Tuning a nanobody against a helical patch of guanylate cyclase

The site on this guanylate cyclase posed a mixed chemical problem. Its helices and neighbouring loops displayed a small nonpolar patch ringed by charged side chains, most of them acidic. A binder had to cover the greasy centre without stripping water from polar groups that it could not partner.

Target sequence: MKGLIFTEFMELVEREFGLEVLDTILDEAGDSGIYTSVGSYDHKALVKLIVTLSKKTDIPSEQLQEVFGQSVFITLYKSMPDNAELNQCASSFQFIRHVEDYIHLEVKKLYPDAKPPSFDFISETQTEMVFDYKSARCMSHVCLGLIKGCAEHFNESVNIATQSQTTNHDHVRFTLTLGS

Starting nanobody: QVQLQESGGGLVQAGGSLRLSCTTSGFIRDLRVLSWFRQAPGEEREFVGEIYRNLGITRYADSVKGRFTISRDNAKNTFYLQMNSLKTEDTAVYYCARKAYPDAPPDDPEYKDPWGQGTQVTVSS

Computed backbone of the complex, before any changes:
């Protein structure tokens, strides 16, 4: 997992909960808070920070994952190199299809041993997209948040339904329905 | 400094619904968490619920959970309290307030500044 993700999480915590809360969760998680943007770090360190924040704020960790994904989308979007195919996307559905290919290429260049999450696209109409999210990281609520951030970026109203295909949530079916 | 103004209060029959608004102006960047409180005559201010302005995360007092919903429209700098299934014990002056810092106790009025002027809600039997 890129260090940029950790930096964005810590910035969100400081902005939305304050510096004292950030310092407390770092201390309680035993986390130095030192991350480089290009560094590779275990996703379990992020999960531990989210769980610690959940305990401090009494907010469910799944909800914190979702709001983090939604908040971080625009930063991740802007951190992408100038890519004509991604920059020319006019809808969330178009972006989701292109970003899958882009992420697999870019992650492999920087982190050859990485196993990025994957989407198995099942169906798409003008108003509905169905895909399966697969990740060993089991962070489907972050994925849900990222999709919400994507829809917000394109000024689209998207209803998102999820259904876990496994008990550990490493395989989740997403159904996206465009509103009017 | 942020400025807060409630509106939408009135008389409603038990079982009815009412939507309050809290319009915000001024330096809204200091408004991380917006709280709703109410005060019946002769009683202390009672926590109703709160919302994180940017995150949309909500929390409710047990007495209103499932009946009241807090939302916001950040484009209009306005927060809403949707009150459904109203009871006579919901009769009070309703206030919106800024939570002074995000990890302050939600139900402690001492950590709220500024407050709106309040709007009267009366639920008749």
């Amino acid at each position: 997992m890129k260090g940029l993700i950790f930096t964005e999480f810590m910035e969100l915590v400081e902005r939305e909960f304050g510096l004292e809360v950030l310092d407390t969760i770092l201390d309680e998680a035993g986390d130095s808070g030192i991350y480089t943007s290009v560094g590779s770090y275990d996703h379990k360190a992020l999960v531990k920070l989210i769980v610690t924040l959940s305990k401090k704020t009494d907010i469910p960790s799944e909800q914190l994952q979702e709001v983090f994904g939604q908040s971080v989308f625009i930063t991740l979007y802007k951190s992408m190199p100038d890519n004509a195919e991604l920059n020319q996307c006019a809808s969330s559905f178009q972006f989701i299809r292109h970003v899958e290919d882009y992420i697999h290429l870019e992650v492999k260049k920087l982190y050859p041993d990485a196993k990025p999450p994957s989407f198995d696209f099942i169906s798409e109409t003008q108003t509905e997209m169905v895909f399966d999210y697969k990740s060993a990281r089991c962070m489907s609520h972050v994925c849900l948040g990222l999709i919400k951030g994507c829809a917000e970026h394109f000024n689209e109203s998207v209803n998102i339904a999820t259904q876990s295909q496994t008990t550990n949530h490493d395989h989740v079916r997403f159904t996206l329905t465009l509103g009017s | 400094q942020v400025q807060l103004q409630e509106s939408g209060g009135g008389l409603v029959q038990a079982g009815g619904s009412l939507r309050l608004s809290c319009t915000t102006s001024g330096f809204i960047r200091d408004l991380r968490v917006l709280s709703w409180f109410r005060q019946a005559p002769g009683e202390e201010r009672e926590f109703v619920g709160e919302i994180y302005r940017n995150l949309g995360i909500t929390r409710y007092a047990d007495s209103v959970k499932g009946r009241f919903t807090i939302s916001r429209d950040n484009a209009k700098n306005t927060f809403y309290l949707q009150m459904n299934s109203l009871k006579t014990e919901d009769t009070a002056v309703y206030y919106c307030a800024r939570k002074a810092y995000p990890d302050a106790p939600p139900d402690d009025p001492e950590y709220k500044d500024p407050w709106g002027q309040g709007t009267q809600v009366t639920v008749s039997s």

Every structure and binding effect described here was computed, not measured. Residues are numbered sequentially along each chain, not by an antibody scheme.

In the starting model, the binder's CDR2 covered the centre: Y52 lay against target F17 and I59, L55 against target E16, F17 and V67, and I57 against target I59, Q63 and V67. Around them, binder N54 hydrogen-bonded to target E16, while binder R32 and R59 bonded to the backbone of target R15 and T57, respectively. From CDR3, P102 touched target E16 and F17, and D103 rested on target V21.

1. The first variant combined D30E, L34A, Y101K and D103Y, and predicted binding was essentially unchanged. Binder D103 had sat near the like charge of target E20, whereas tyrosine hydrogen-bonded to E20 and packed against it and V21. The other three positions made no lasting contact. The apparently better pairing brought no net gain, and the starting design was kept.

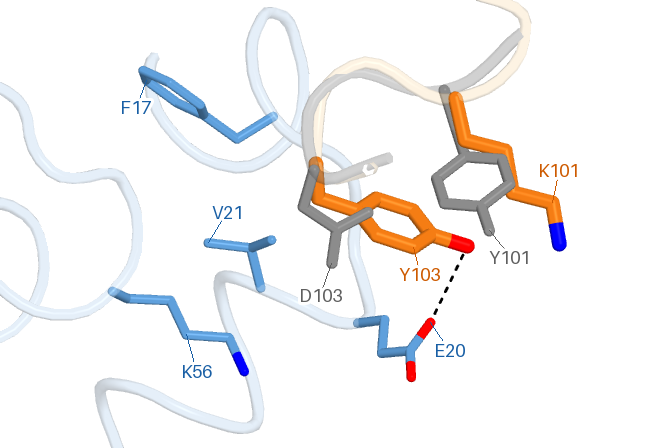
Binder changes D103Y and Y101K with target F17, E20, V21 and K56, with old side chains in gray, new ones in orange and target residues in blue. The close-ups each come from a single predicted structure, whose polar contacts are dashed; the text goes by what most predictions agree on, which may be fewer bonds.

2. D103Y alone was predicted to diminish binding. The variant could not be placed reliably, so nothing could be said of the ring's contacts near target V21. Its hydrogen bond in the first variant may have depended on the accompanying changes.

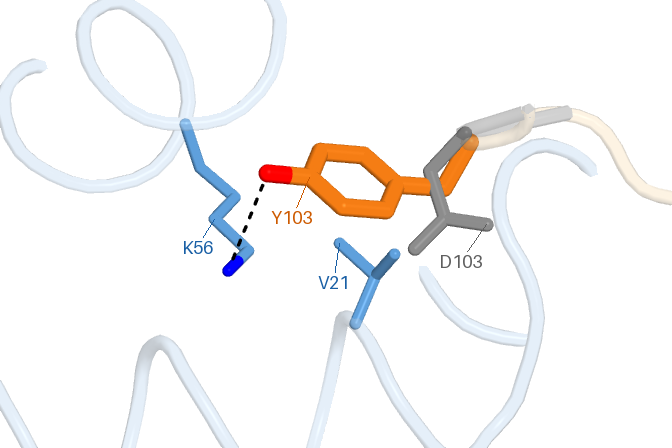
Binder change D103Y with target V21 and K56.

3. With I57L and T58H, predicted binding was reduced. Binder I57 had packed against target I59, Q63 and V67, while binder T58 only grazed Q63. No dependable pose emerged to show whether the reshaped aliphatic group or the bulkier histidine was responsible.

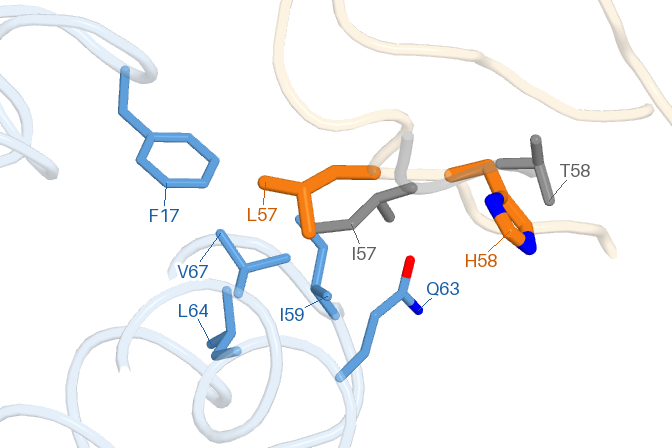
Binder changes I57L and T58H with target F17, I59, Q63, L64 and V67.

4. Y52F, L55V, I57R and R59W together were predicted to diminish binding sharply. The pose was uncertain, but the changes shortened a central leucine, put a charge where isoleucine had met target I59 and V67, and removed the arginine that bonded to target T57. Any of these could have been costly.

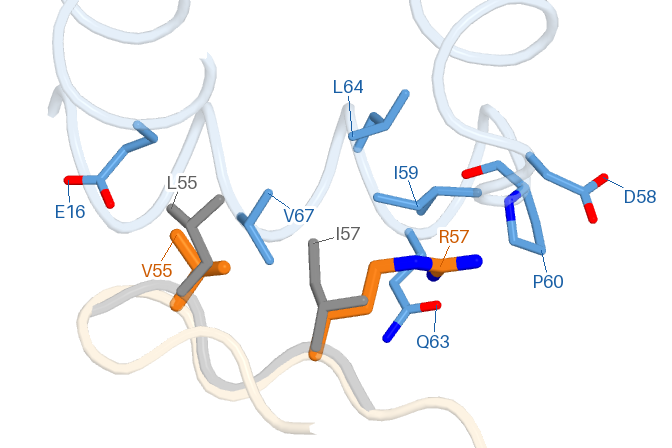
Binder changes L55V and I57R, laid onto the earlier pose, with target residues including E16, I59, Q63 and V67.

5. Pairing I57L with D103S left predicted binding about level, so the starting design stayed. Leucine reached the same target residues as isoleucine: I59, Q63 and V67. Serine removed the charge near target E20 but scarcely reached V21, and binder R32 lost its packing against target E16. Leucine thus seemed tolerable, casting some suspicion on T58H in variant 3.

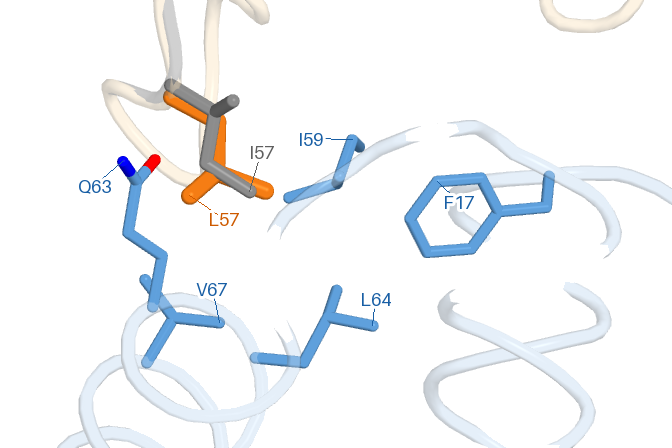
Binder change I57L with target F17, I59, Q63, L64 and V67.

6. L34A with Y101K was predicted to boost binding, and this became the best design so far. Neither position held a steady contact before or after, but binder D103 now packed against target K56. An indirect adjustment of CDR3 seemed plausible, though neither change could be credited alone. The same pair had brought no gain in variant 1, suggesting that D30E, D103Y or both had offset it.

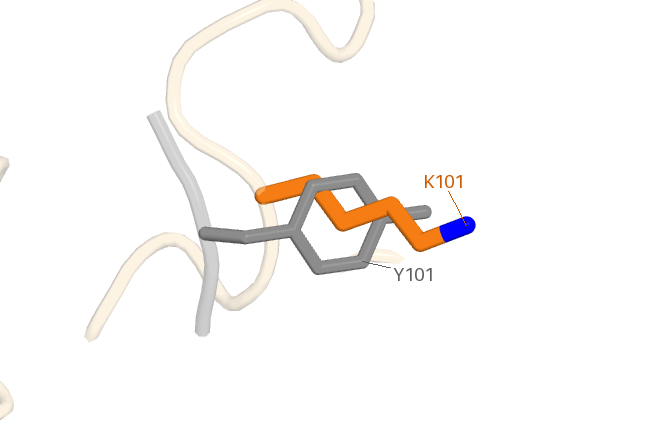
Binder change Y101K, with no target residue close enough to draw.

7. On that new background, R32F, Y52I, L55V and I57L greatly reduced predicted binding. No trustworthy pose was found. Phenylalanine could not reproduce the arginine's hydrogen bond to target R15, and the smaller residues at binder positions 52 and 55 may have covered target F17 poorly. Nonpolar character alone was apparently insufficient.

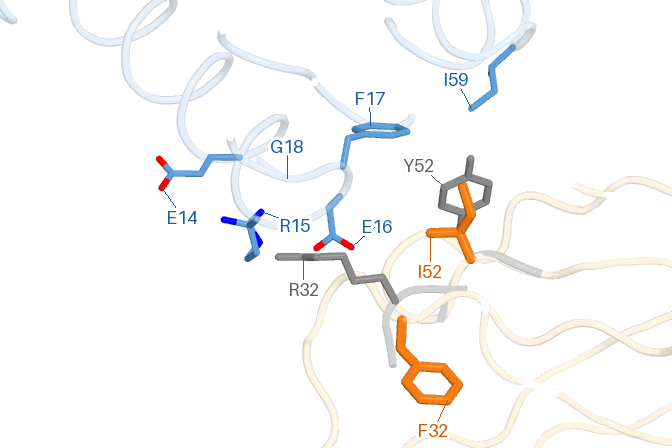
Binder changes R32F and Y52I, laid onto the earlier pose, with target residues including R15, E16, F17 and I59.

8. Y52E and P102L were predicted to diminish binding severely. Both original residues had touched target F17, and the variant had no well-defined placement. A carboxylate would probably fare badly against target F17 and I59, near acidic E16, although the larger leucine may also have contributed.

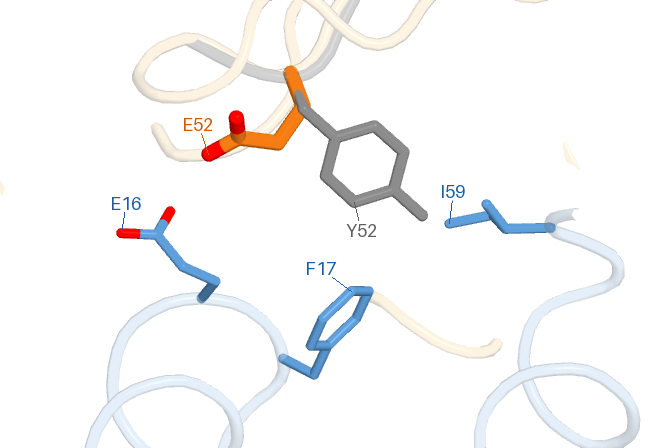
Binder change Y52E, laid onto the earlier pose, with target E16, F17 and I59.

9. For Y52H with N54L, predicted binding was much reduced. The model gave no reliable contacts to inspect. Histidine offered a smaller, more polar ring to target F17 and I59, and leucine could not replace the asparagine's hydrogen bond to target E16, so both were plausible liabilities.

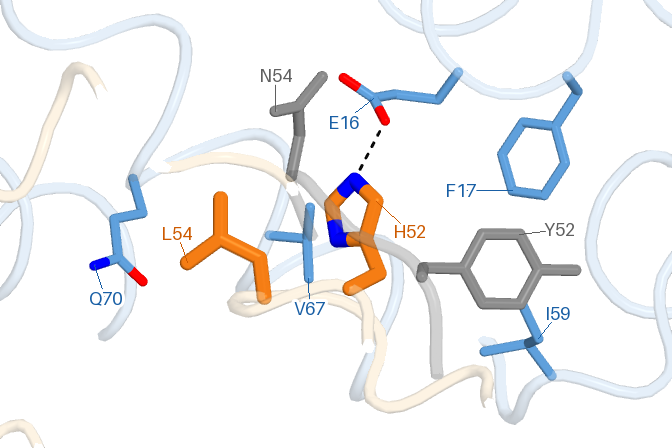
Binder changes Y52H and N54L with target E16, F17, I59, V67 and Q70.

10. The single change P102V improved predicted binding and was carried forward. Valine packed against target F17 just as proline had, so the contact partner did not explain the gain. A branched side chain may have fitted the ring better, or releasing proline's backbone constraint may have let CDR3 settle.

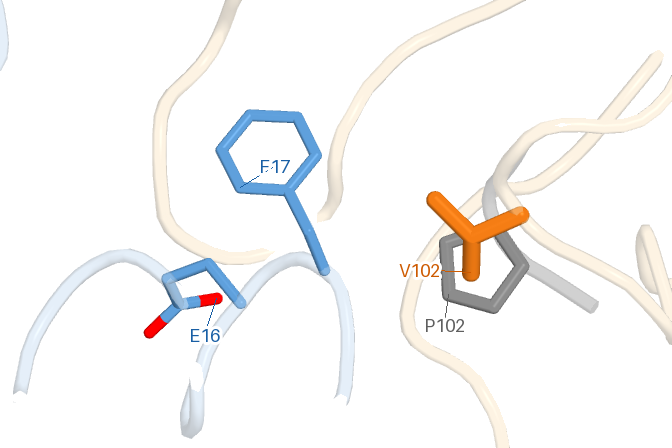
Binder change P102V with target E16 and F17.

11. K101I was predicted to diminish binding. Lysine had brushed target E20, whereas isoleucine made no persistent contact, and binder R59 lost a hydrogen bond that it had by then formed to the backbone of target D58. A flexible positive side chain probably suited this acidic edge better than a nonpolar one.

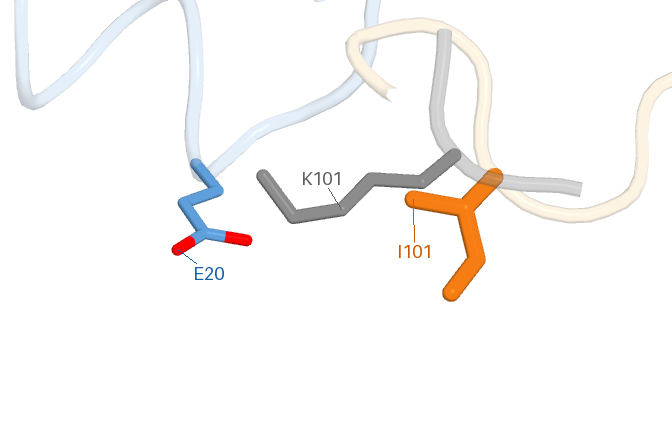
Binder change K101I with target E20.

12. The combination R32Y, Y52F, L55I and I57L strongly reduced predicted binding. Binder Y32 touched target R15 but lost the backbone hydrogen bond and the packing against E16 and F17. Binder F52 kept target F17 but exchanged I59 for E16, and binder I55 no longer reached F17. Binder L57 retained its partners, while D103 lost its packing and a salt bridge with target K56, both present in the best design so far. Mostly conservative changes had together eroded much of the interface.

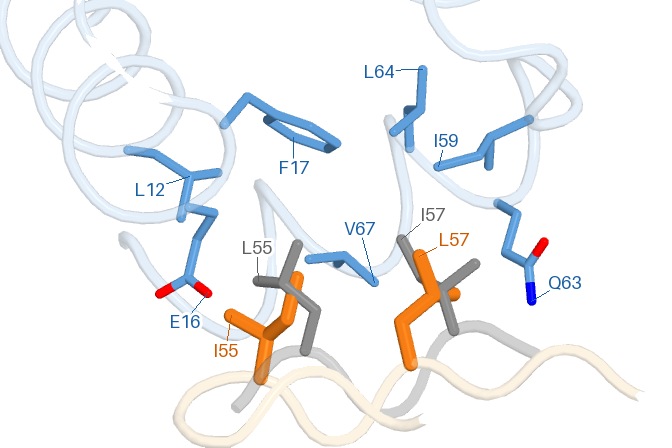
Binder changes I57L and L55I with target residues including E16, F17, I59, Q63 and V67.

13. N54T by itself was predicted to diminish binding greatly. Threonine still touched target E16 but no longer hydrogen-bonded to it. Its hydroxyl, closer to the backbone than asparagine's amide, presumably lacked the reach or direction, which pointed to this bond as an important one.

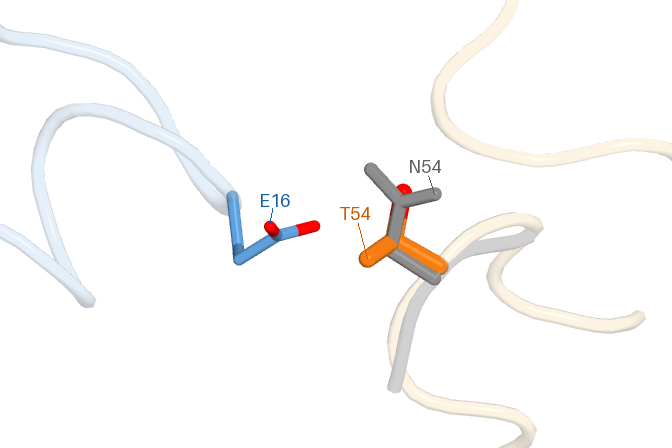
Binder change N54T with target E16.

14. With A100R, V102P, E110R and K112A, predicted binding was about the same, and the changes were not kept. The restored proline lay against target F17, as valine had, and the other positions had no stable contact in either form. Given variant 10, those three changes may have compensated for losing valine.

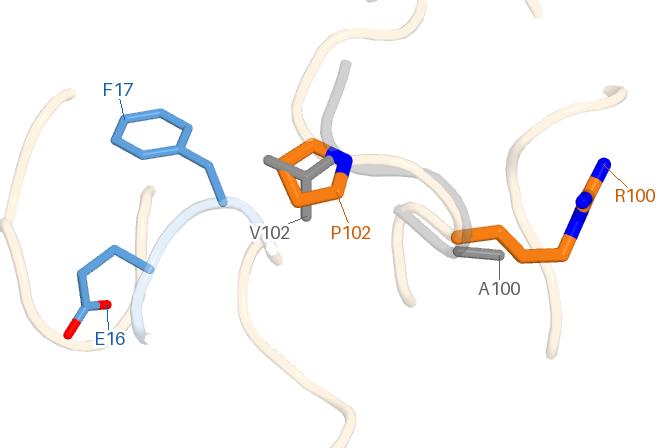
Binder changes V102P and A100R with target E16 and F17.

15. D30E with V102P reduced predicted binding. Neither acid at binder position 30 engaged the target steadily, and proline again met target F17. The result fitted a preference for valine at 102, although a cost from D30E could not be excluded.

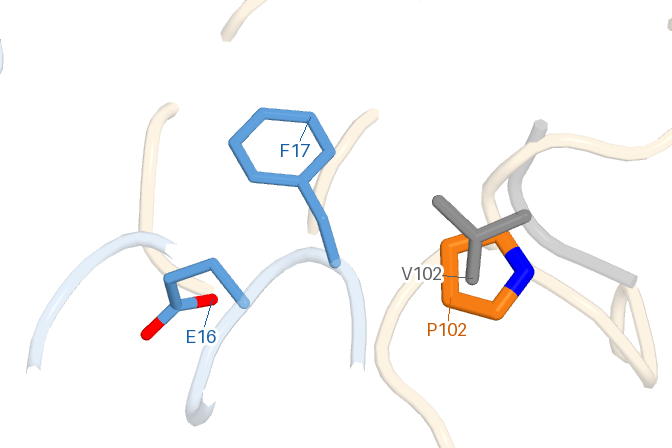
Binder change V102P with target E16 and F17.

16. R29E, P109L, E110R and K112Q were together predicted to boost binding, giving a new best design so far. None of these positions made a sustained target contact before or after, so the contacts offered no explanation. Altered loop conformation or charge distribution was possible, but no single change was isolated.

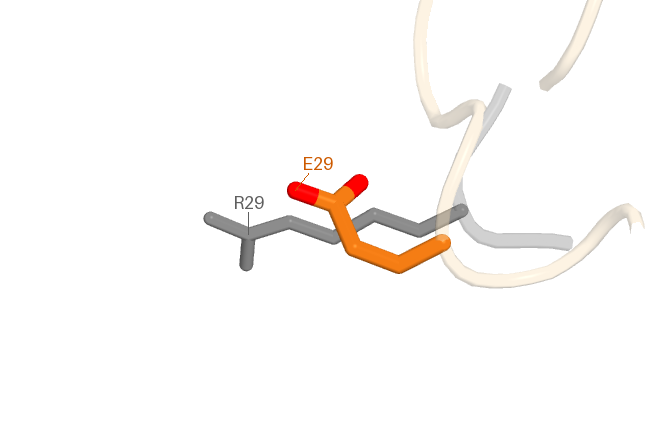
Binder change R29E, with no target residue close enough to draw.

17. With L55N, predicted binding was sharply reduced. Leucine had bridged target E16, F17 and V67, and the variant found no convincing pose. Because asparagine is similar in size but polar, the loss most likely reflected a need for nonpolar surface at the centre of the patch.

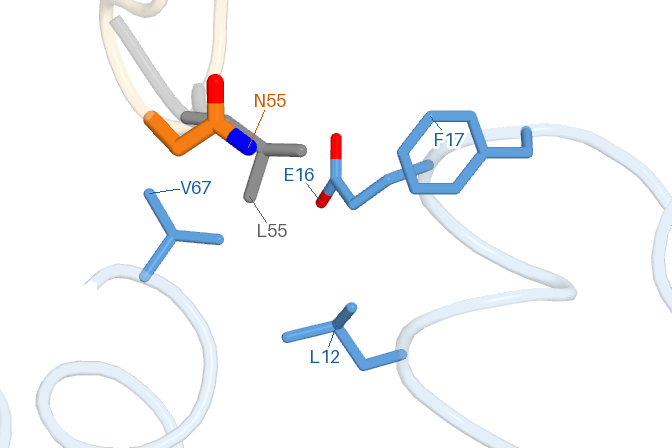
Binder change L55N, laid onto the earlier pose, with target L12, E16, F17 and V67.

The best design overall was variant 16, carrying R29E, L34A, Y101K, P102V, P109L, E110R and K112Q. Its predicted binding was greatly improved over the start, although the modelled interface was only moderately certain.

Final sequence: QVQLQESGGGLVQAGGSLRLSCTTSGFIEDLRVASWFRQAPGEEREFVGEIYRNLGITRYADSVKGRFTISRDNAKNTFYLQMNSLKTEDTAVYYCARKAKVDAPPDDLRYQDPWGQGTQVTVSS

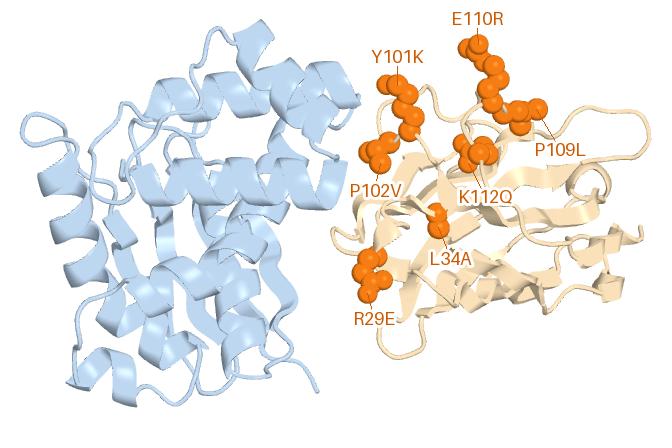
The whole final complex, with the target in pale blue, the binder in pale orange and side chains that differ from the start as orange spheres.

The predictions favored a binder that covered target F17, I59 and V67 with closely fitted side chains: tyrosine at 52, leucine at 55, isoleucine or possibly leucine at 57, and valine at 102. Around this core they favored precise polar partners, with binder N54 bonding to target E16, binder R32 and R59 gripping the target backbone, and binder D103 pairing with target K56. Lysine at binder position 101 suited the acidic edge better than isoleucine. The evidence was most direct at binder positions 54, 55, 101, 102 and 103, each of which was changed alone. The predictions argued against a polar residue at 55, a shorter hydrogen-bond donor at 54, and replacing several core residues at once, even with similar ones. The predicted gains came from leaving CDR2 intact and adjusting CDR1 and CDR3, often at positions with no steady target contact.